# Editing a minibinder against a DUF6891 protein

The target is a DUF6891 domain-containing protein from Polyangiaceae.

Target sequence: MSEHGHLFDEVRRIVQAGRSKKDLFDAVKTMTADPNTASIAGKLRGYAAKLWNQAEFEEKSWRGVSTNDRIDKAFEFLEQAGIFAAQDYWCCSSCGHSAAAEAMTERKTRGYVFYHQQDTERGVEGEGLMLAYGSYEGEDEKTVAIAREICAALDRFGVPHEWNGSPMTRIFVEPFEWRKRRATTVPPIPPGERGKVLSRKPRDDSGGDASTEEAAPKTPEFDARLTHPDGRVWMARMGDGALELRIRDAEGDEFNRVVKSKNPRADLESRIAELQAEGFSVAGD

Starting binder: MERLLPALQFGGQKEMMEAARQFRSGEITLSEVREFLKEMFLPEPTPRGEELYEDFLEYFEELRR

Computed backbone of the complex, before any changes:
């Protein structure tokens, strides 16, 4: 395997994604601008030209409508319905969601749908496509509504798919033969006439960065103490509507936590049983 | 877990990683993990949802090893 094999794989992905010839050769130029990769510029460029010519030739022989064509139409429909829709969009899930949220806000759409470059890699191998999505409001109910619209568009254009109704899981386009045409058109920006759902509101997108760690209690009393042969320690004290935990992991890091509980005694007993099943021993003595 | 995360929305990935952290630390039990996974993958039973539930459950069971 070549030490630069990942660059050749990236060239293949760009071609298979249906990106423009300009995008392909701009990417080759960027990939080989680094001194560590400049030595293969001619080989990579030649490979890109070969793949491009093969893709153009093969595309002309395709007959009928592919699943990729149906996805193209579904995404165009969603754009016209006020949902930002993008294909081969950024490198990964976190980057794609950030960029799509920004585009959604700028273009005043009700939500977004995309698959990213790593999804393309799986799709070209026949593993199907995962569609990521979101809503302007970000609330679960609104995001579910956007996902239902996406699924309806997929149904409308005959794209087999599966979605379990959870806003935390992606929509899965079932495996299909990848036949993405050379397309240069960016999906049109939808008109701004759908203002009811396009109003911009502040969002709470906190990731839960706030620490709830409290100082360890000064009192030595715990309601339970469990130890594991690998050095883990778990201690708990029942408080008013809570369990106060002190935990040492196998690497020696100590944590103090306060866990809300409507029934601290029942939760304590349940946790003791689970820890014992995993090899912890009660060490009250 | 890296191979399983692509099925999740980014927010679901964050919740899954937090659940894994809490389970490793003993803040949540295996029973609580099962309920969390059911809510994520089985609000409507589908073949893929059931497959994901089982795969993620196996991941959590191996975390204690």
């Amino acid at each position: 395997m070549s030490e630069h094999g990942h660059l050749f794989d990236e060239v293949r992905r760009i071609v298979q994604a249906g990106r423009s010839k300009k995008d392909l050769f701009d990417a080759v130029k960027t990939m080989t601008a680094d001194p560590n990769t400049a030595s293969i510029a001619g080989k990579l460029r030649g490979y890109a030209a070969k793949l491009w010519n093969q893709a153009e030739f093969e595309e002309k022989s395709w007959r009928g409508v592919s699943t990729n064509d149906r996805i193209d139409k579904a995404f165009e429909f969603l754009e016209q319905a006020g949902i930002f829709a993008a294909q081969d969009y950024w490198c990964c899930s976190s980057c794609g969601h950030s960029a799509a949220a920004e585009a959604m806000t700028e273009r005043k759409t009700r939500g977004y749908v995309f698959y990213h470059q790593q999804d393309t890699e799986r799709g070209v191998e026949g593993e199907g496509l995962m569609l990521a999505y979101g809503s302007y409001e970000g609330e679960d109910e609104k995001t579910v509504a956007i996902a239902r619209e996406i699924c309806a568009a997929l149904d409308r254009f005959g794209v087999p798919h599966e979605w379990n109704g959870s806003p935390m899981t992606r929509i899965f386009v079932e495996p299909f033969e990848w036949r993405k045409r050379r397309a240069t058109t960016v999906p049109p920006i939808p008109p701004g006439e759908r203002g009811k759902v396009l109003s911009r509101k502040p969002r709470d997108d906190s990731g839960g960065d706030a620490s709830t760690e409290e100082a360890a209690p000064k009192t030595p009393e715990f309601d339970a103490r469990l130890t594991h042969p690998d050095g883990r320690v778990w201690m708990a004290r029942m408080g008013d509507g809570a369990l106060e935990l002190r935990i040492r992991d196998a690497e020696g890091d100590e944590f103090n936590r306060v866990v809300k509980s409507k029934n601290p005694r029942a939760d304590l007993e349940s946790r003791i049983a689970e820890l014992q099943a995993e090899g912890f021993s009660v060490a009250g003595d | 877990m890296e191979r399983l995360l692509p099925a999740l929305q980014f927010g679901g990935q964050k919740e899954m990683m937090e659940a894994a952290r809490q389970f490793r630390s003993g803040e949540i039990t295996l029973s609580e993990v099962r309920e969390f996974l059911k809510e994520m993958f089985l609000p409507e039973p589908t073949p893929r949802g059931e497959e994901l539930y089982e795969d993620f459950l196996e991941y959590f069971e191996e975390l204690r090893r």

Every structure and binding outcome here comes from prediction, and none has been measured.

## Mutant 1

Q: The starting binder is the first working design. What does E44R do to it?

A: The mutant is predicted to bind far more weakly and is dropped. Binder E44, in a loop, rests against target N164, and their backbones share a hydrogen bond. With arginine, no reliable pose emerges. Arginine could make the same backbone bond, so its bulk or reversed charge may be responsible.

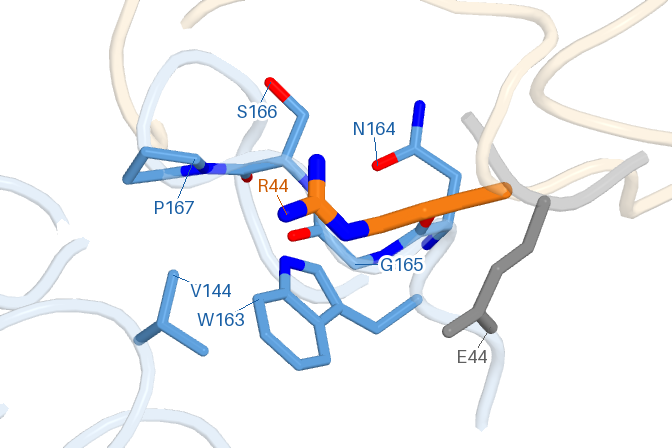
E44R near target W163, N164 and S166, with the old side chain gray, the new one orange and target residues blue. The close-ups each come from a single predicted structure, whose polar contacts are dashed; the description keeps to bonds found in a majority of the models.

## Mutant 2

Q: How does the binder fare with S25D/G26N/E32D?

A: The modelled interface deteriorates sharply, and the edits are discarded. These positions span the turn from helix 1 into helix 2. None touches the target consistently in the working design, so its contacts do not explain the loss.

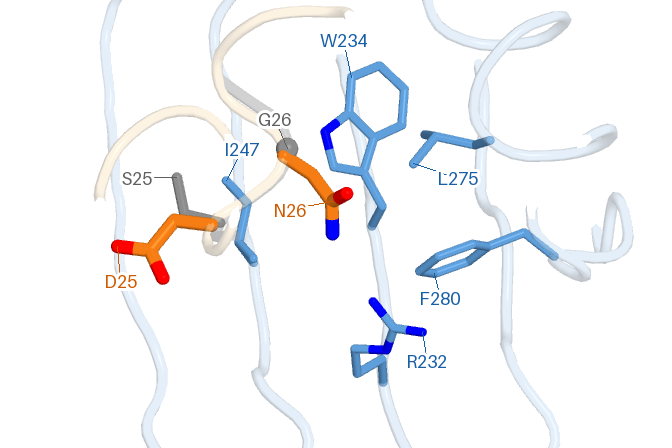
S25D and G26N with target R232, W234 and I247.

## Mutant 3

Q: What follows from Q9M/F10T/R48K?

A: This is a poorer predicted binder, so the working design stands. Binder Q9, in a loop, hydrogen-bonds to the backbone of target Y133. Methionine keeps the surrounding packing and adds target H97 and A132, but loses that bond. Binder F10 lies against target S94 and H97, whereas threonine only grazes H97. Binder K48 retains arginine's backbone bond to target E162 and its contact with F172, but stops packing against E162.

The binder also shifts, losing contacts with target N164 and S166. The missing glutamine amide may matter, though no edit is isolated.

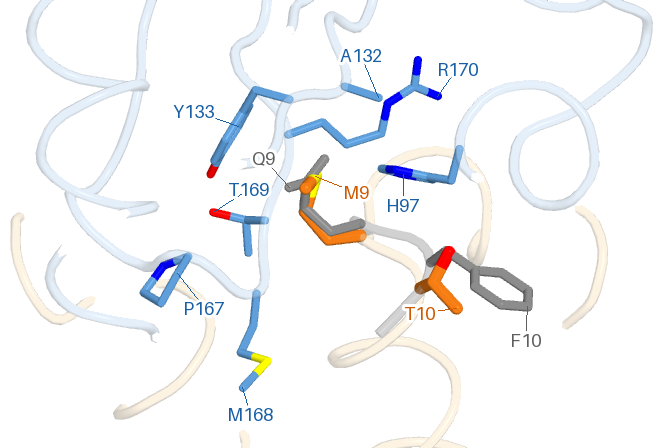
Q9M and F10T with target H97, Y133 and M168.

## Mutant 4

Q: What is the effect of L8E?

A: Predicted binding becomes much weaker, and leucine stays. Binder L8, in a loop, only brushes target M168, T169 and R170, yet the glutamate mutant cannot be placed with confidence. Its neighbours A7 and Q9 pair with the target's backbone, so a carboxylate between them may be too shielded from water.

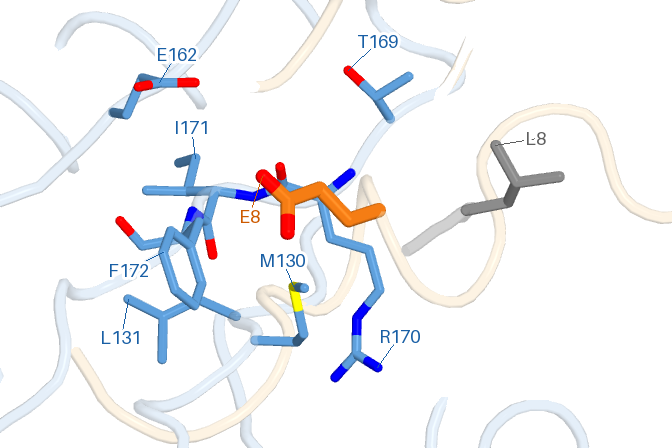
L8E with target M130, T169, R170 and F172.

## Mutant 5

Q: How does F41S change the prediction?

A: It gives a far poorer predicted binder and is set aside. Binder F41, in helix 2, leans on target T169 while its backbone hydrogen-bonds to target N164. Serine leaves no dependable pose. The large hydrophobic ring probably supplies packing that holds this backbone in place.

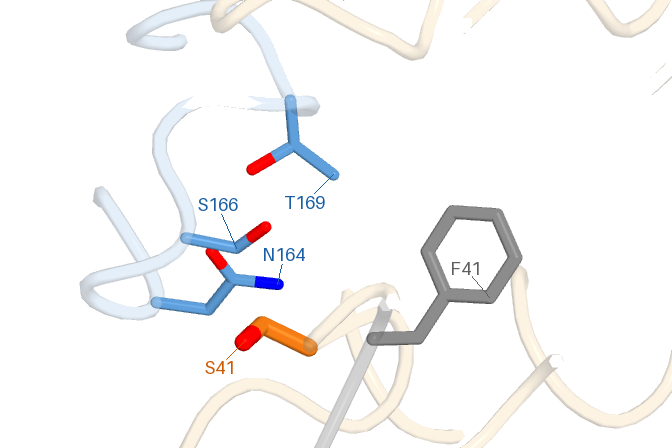
F41S with target N164, S166 and T169.

## Mutant 6

Q: What happens with E27M/L30E/R64F?

A: The modelled interface deteriorates greatly, leaving the working design unchanged. The binder loses a loop acid, gains an acid in helix 2 and trades a positive charge for a ring in helix 3. None of the original residues has a lasting target contact, so the cause is unresolved.

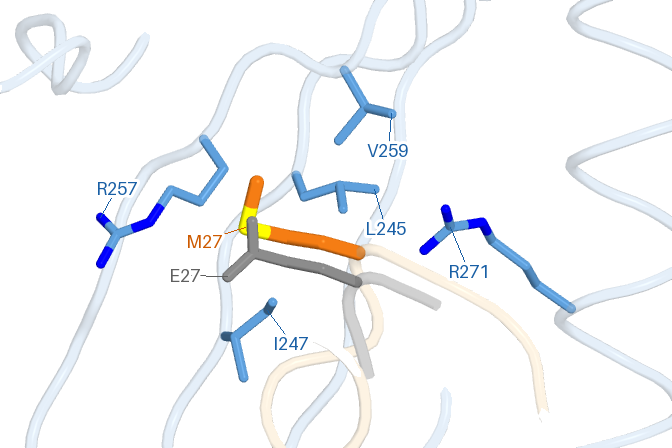
E27M with target I247, R257 and R271.

## Mutant 7

Q: What does E32Q do on its own?

A: The mutant is expected to bind much more weakly, so glutamate is retained. Binder E32, in helix 2, has no consistent target contact to account for this. Glutamine is similar in size but neutral, which suggests that the negative charge matters.

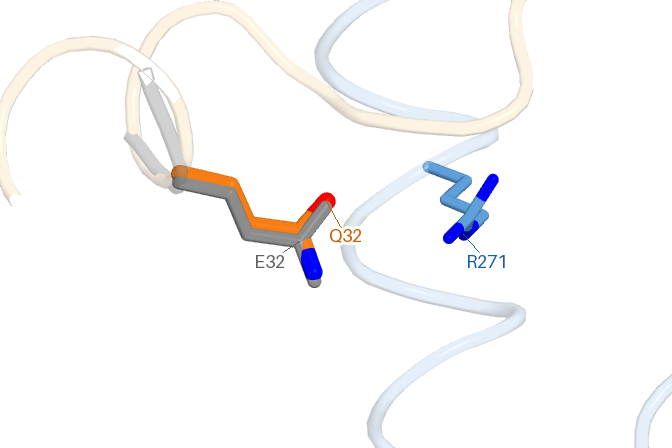
E32Q with target R271.

## Mutant 8

Q: How does the design respond to G11L?

A: Predicted binding falls steeply, and glycine stays. Binder G11, early in helix 1, makes glancing contact with target M168, while the leucine mutant finds no convincing pose. There may be no room for a branched side chain, or the backbone may need glycine's flexibility.

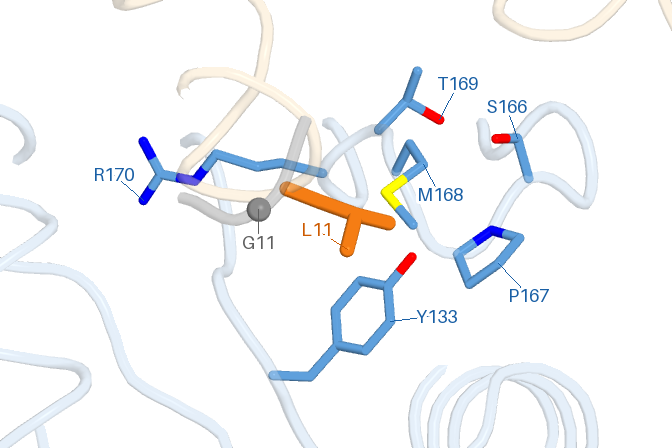
G11L with target Y133, P167 and M168.

## Mutant 9

Q: What comes of Q9L alone?

A: The result is a much poorer predicted binder, which is not kept. Binder Q9 nestles among target Y133, M168, T169 and R170 and hydrogen-bonds to the Y133 backbone. Leucine yields no trustworthy pose. Like methionine in mutant 3, it lacks an amide, suggesting that hydrophobic packing alone does not satisfy this site.

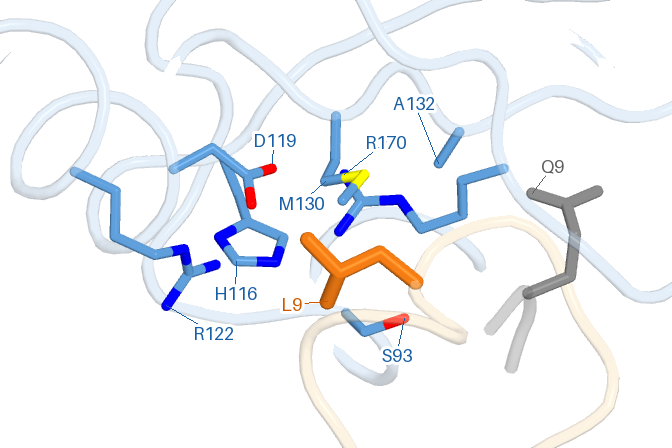
Q9L with target M130, A132 and R170.

## Mutant 10

Q: How does L8W/E27Y/T29Y compare with the working design?

A: It is predicted to bind far more weakly and is discarded. All the new rings fall in binder loops. L8 has only light contact with target M168 through R170, and E27 and T29 have no regular partners. Crowding or the lost charge could contribute, but the contacts single out neither.

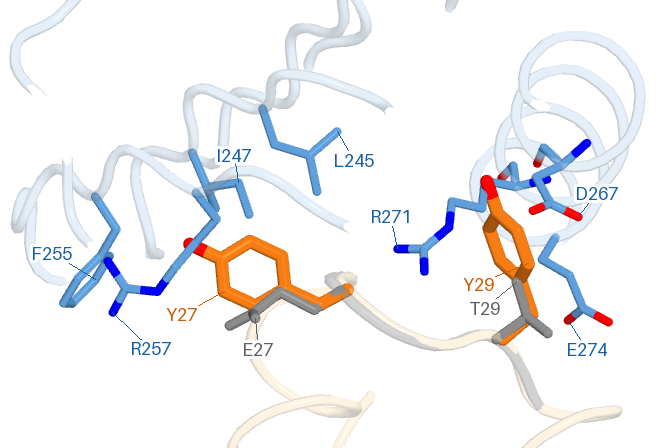
E27Y and T29Y with target I247, R257 and R271.

## Mutant 11

Q: What does R21M/E27D/F41D produce?

A: The modelled interface deteriorates severely, so the working design stands. R21M removes a binder positive charge near target R257, E27D shortens a loop acid, and F41D replaces the ring that meets target T169. Losing that ring could be enough, as in mutant 5, which leaves the other edits' effects unknown.

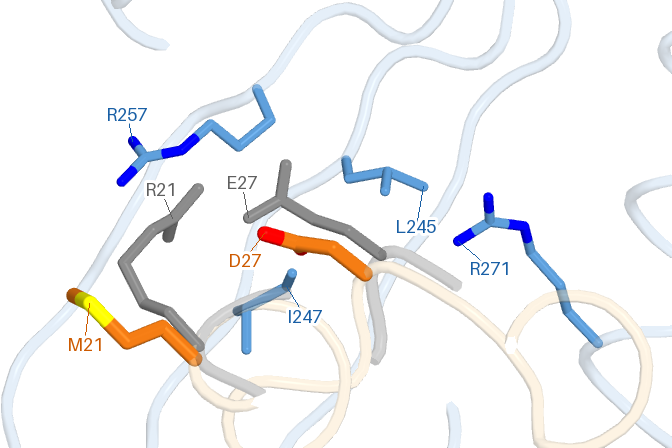
E27D and R21M with target I247, R257 and R271.

## Mutant 12

Q: Where does Q9S/F10L/F41E lead?

A: Computed binding is far weaker, and the edits are dropped. Serine is probably too short to reproduce binder Q9's bond to target Y133. Leucine replaces the ring beside target S94 and H97, and glutamate replaces the one at target T169. Earlier single edits make binder positions 9 and 41 plausible causes, but say nothing about F10L.

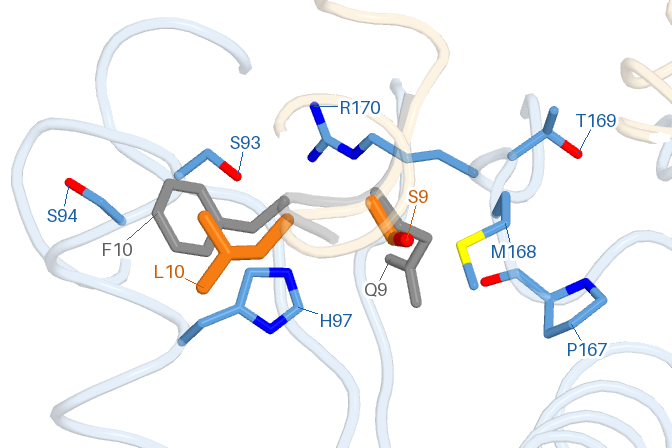
Q9S and F10L with target S94, H97 and M168.

## Mutant 13

Q: What is the effect of T46K?

A: This is a far poorer predicted binder, so threonine remains. Binder T46, in the loop before helix 3, hydrogen-bonds to target E162 and fits against E162 and N164. Lysine might seem a good partner for an acid, yet gives no reliable pose. A short hydroxyl-bearing side chain may suit the geometry better than a long charged one.

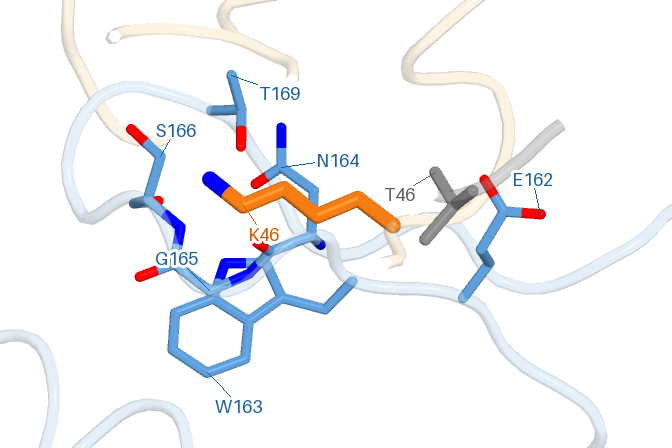
T46K with target E162, W163 and N164.

## Mutant 14

Q: How does the binder fare with F10E?

A: It is predicted to bind more tightly and becomes the working design. Binder E10, at the start of helix 1, lies against target S94 and H97 as phenylalanine did. These polar neighbours may prefer a carboxylate to a hydrophobic ring. An acid can also stabilize a helix's first turn, though the unchanged partners establish neither explanation.

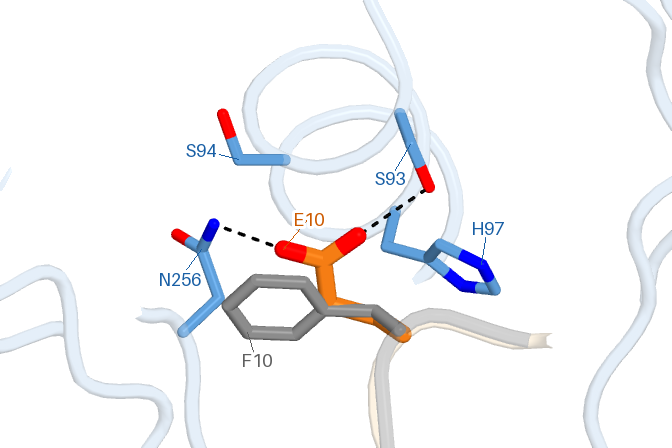
F10E with target S93, S94 and H97.

## Mutant 15

Q: With F10E in place, what does L30A do?

A: The modelled interface improves, and L30A is carried forward. Neither leucine nor alanine at this helix 2 position steadily touches the target. Elsewhere, binder P43 gains contact with target G165, while binder P6 loses contact with target R122. The benefit is probably indirect, perhaps because a small, neutral, helix-favoring residue lets the binder settle differently.

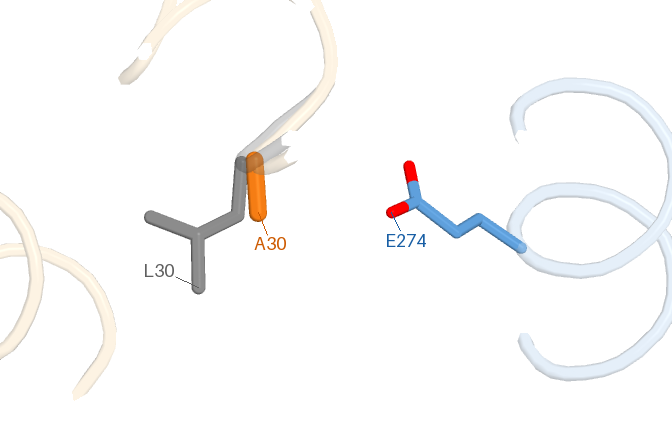
L30A with target E274.

## Mutant 16

Q: What happens when M17K/E58R/E61R is added to F10E/L30A?

A: The mutant is a better predicted binder and becomes the working design. Binder position 17 is in helix 1, and 58 and 61 are in helix 3. None holds a target contact before or after.

The pose moves, and binder E18 now meets target F255, while binder E15 leaves target M168. Like charges also approach: binder E18 nears target D249, and binder R21 nears target R232. The added positive charge may act indirectly, but the contacts do not clearly explain the gain, and no single edit can take credit.

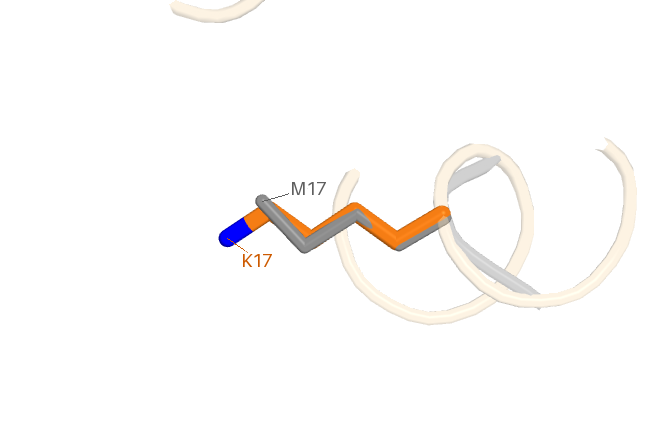
M17K, with no target residue near enough to be drawn.

## The resulting design

The best design is mutant 16, carrying F10E/M17K/L30A/E58R/E61R. It is predicted to bind far more tightly than the start, with a confidently modelled interface.

Final sequence: MERLLPALQEGGQKEMKEAARQFRSGEITASEVREFLKEMFLPEPTPRGEELYEDFLRYFRELRR

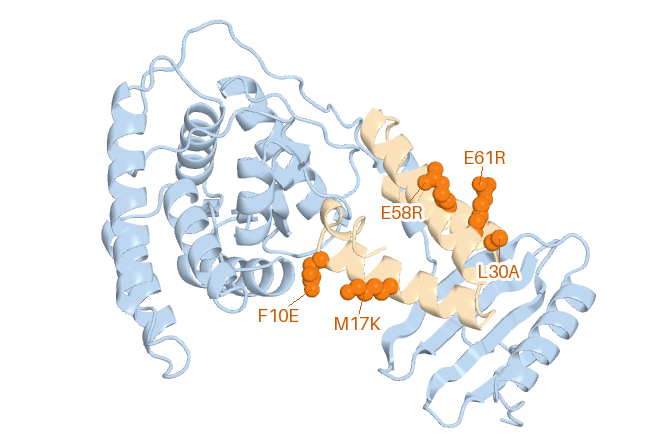
The whole final complex, with the target pale blue, the binder pale orange and the side chains changed by F10E/M17K/L30A/E58R/E61R as orange spheres.

## What this target wants from a binder

The predictions favor close backbone pairing with the target's E162 to R170 stretch. Binder P6, A7 and Q9 bond to its M168 and R170, while binder M40, F41, E44 and R48 bond to its E162, N164 and S166.

Around that framework, they favor a binder with glutamine at 9 to reach target Y133, a hydrophobic ring at 41 against target T169, and threonine at 46 for target E162. Glutamate is preferred to phenylalanine at 10, and in the final model it hydrogen-bonds to target S93.

Acids at binder positions 27 and 32 also look worth keeping. In the final model, binder E27 forms a salt bridge with target R232 and rests against W234, I247 and F280. Binder E32 pairs with target R271 beside L245 and V259. This may explain why every mutant altering either acid fares poorly, although only E32Q isolates one. Away from the interface, the predictions favor alanine at 30 and, as a group, K17, R58 and R61.

They disfavor an acid at binder position 8, leucine at 9 or 11, a neutral amide at 32, a small polar or acidic residue at 41, and a long positive side chain at 44 or 46.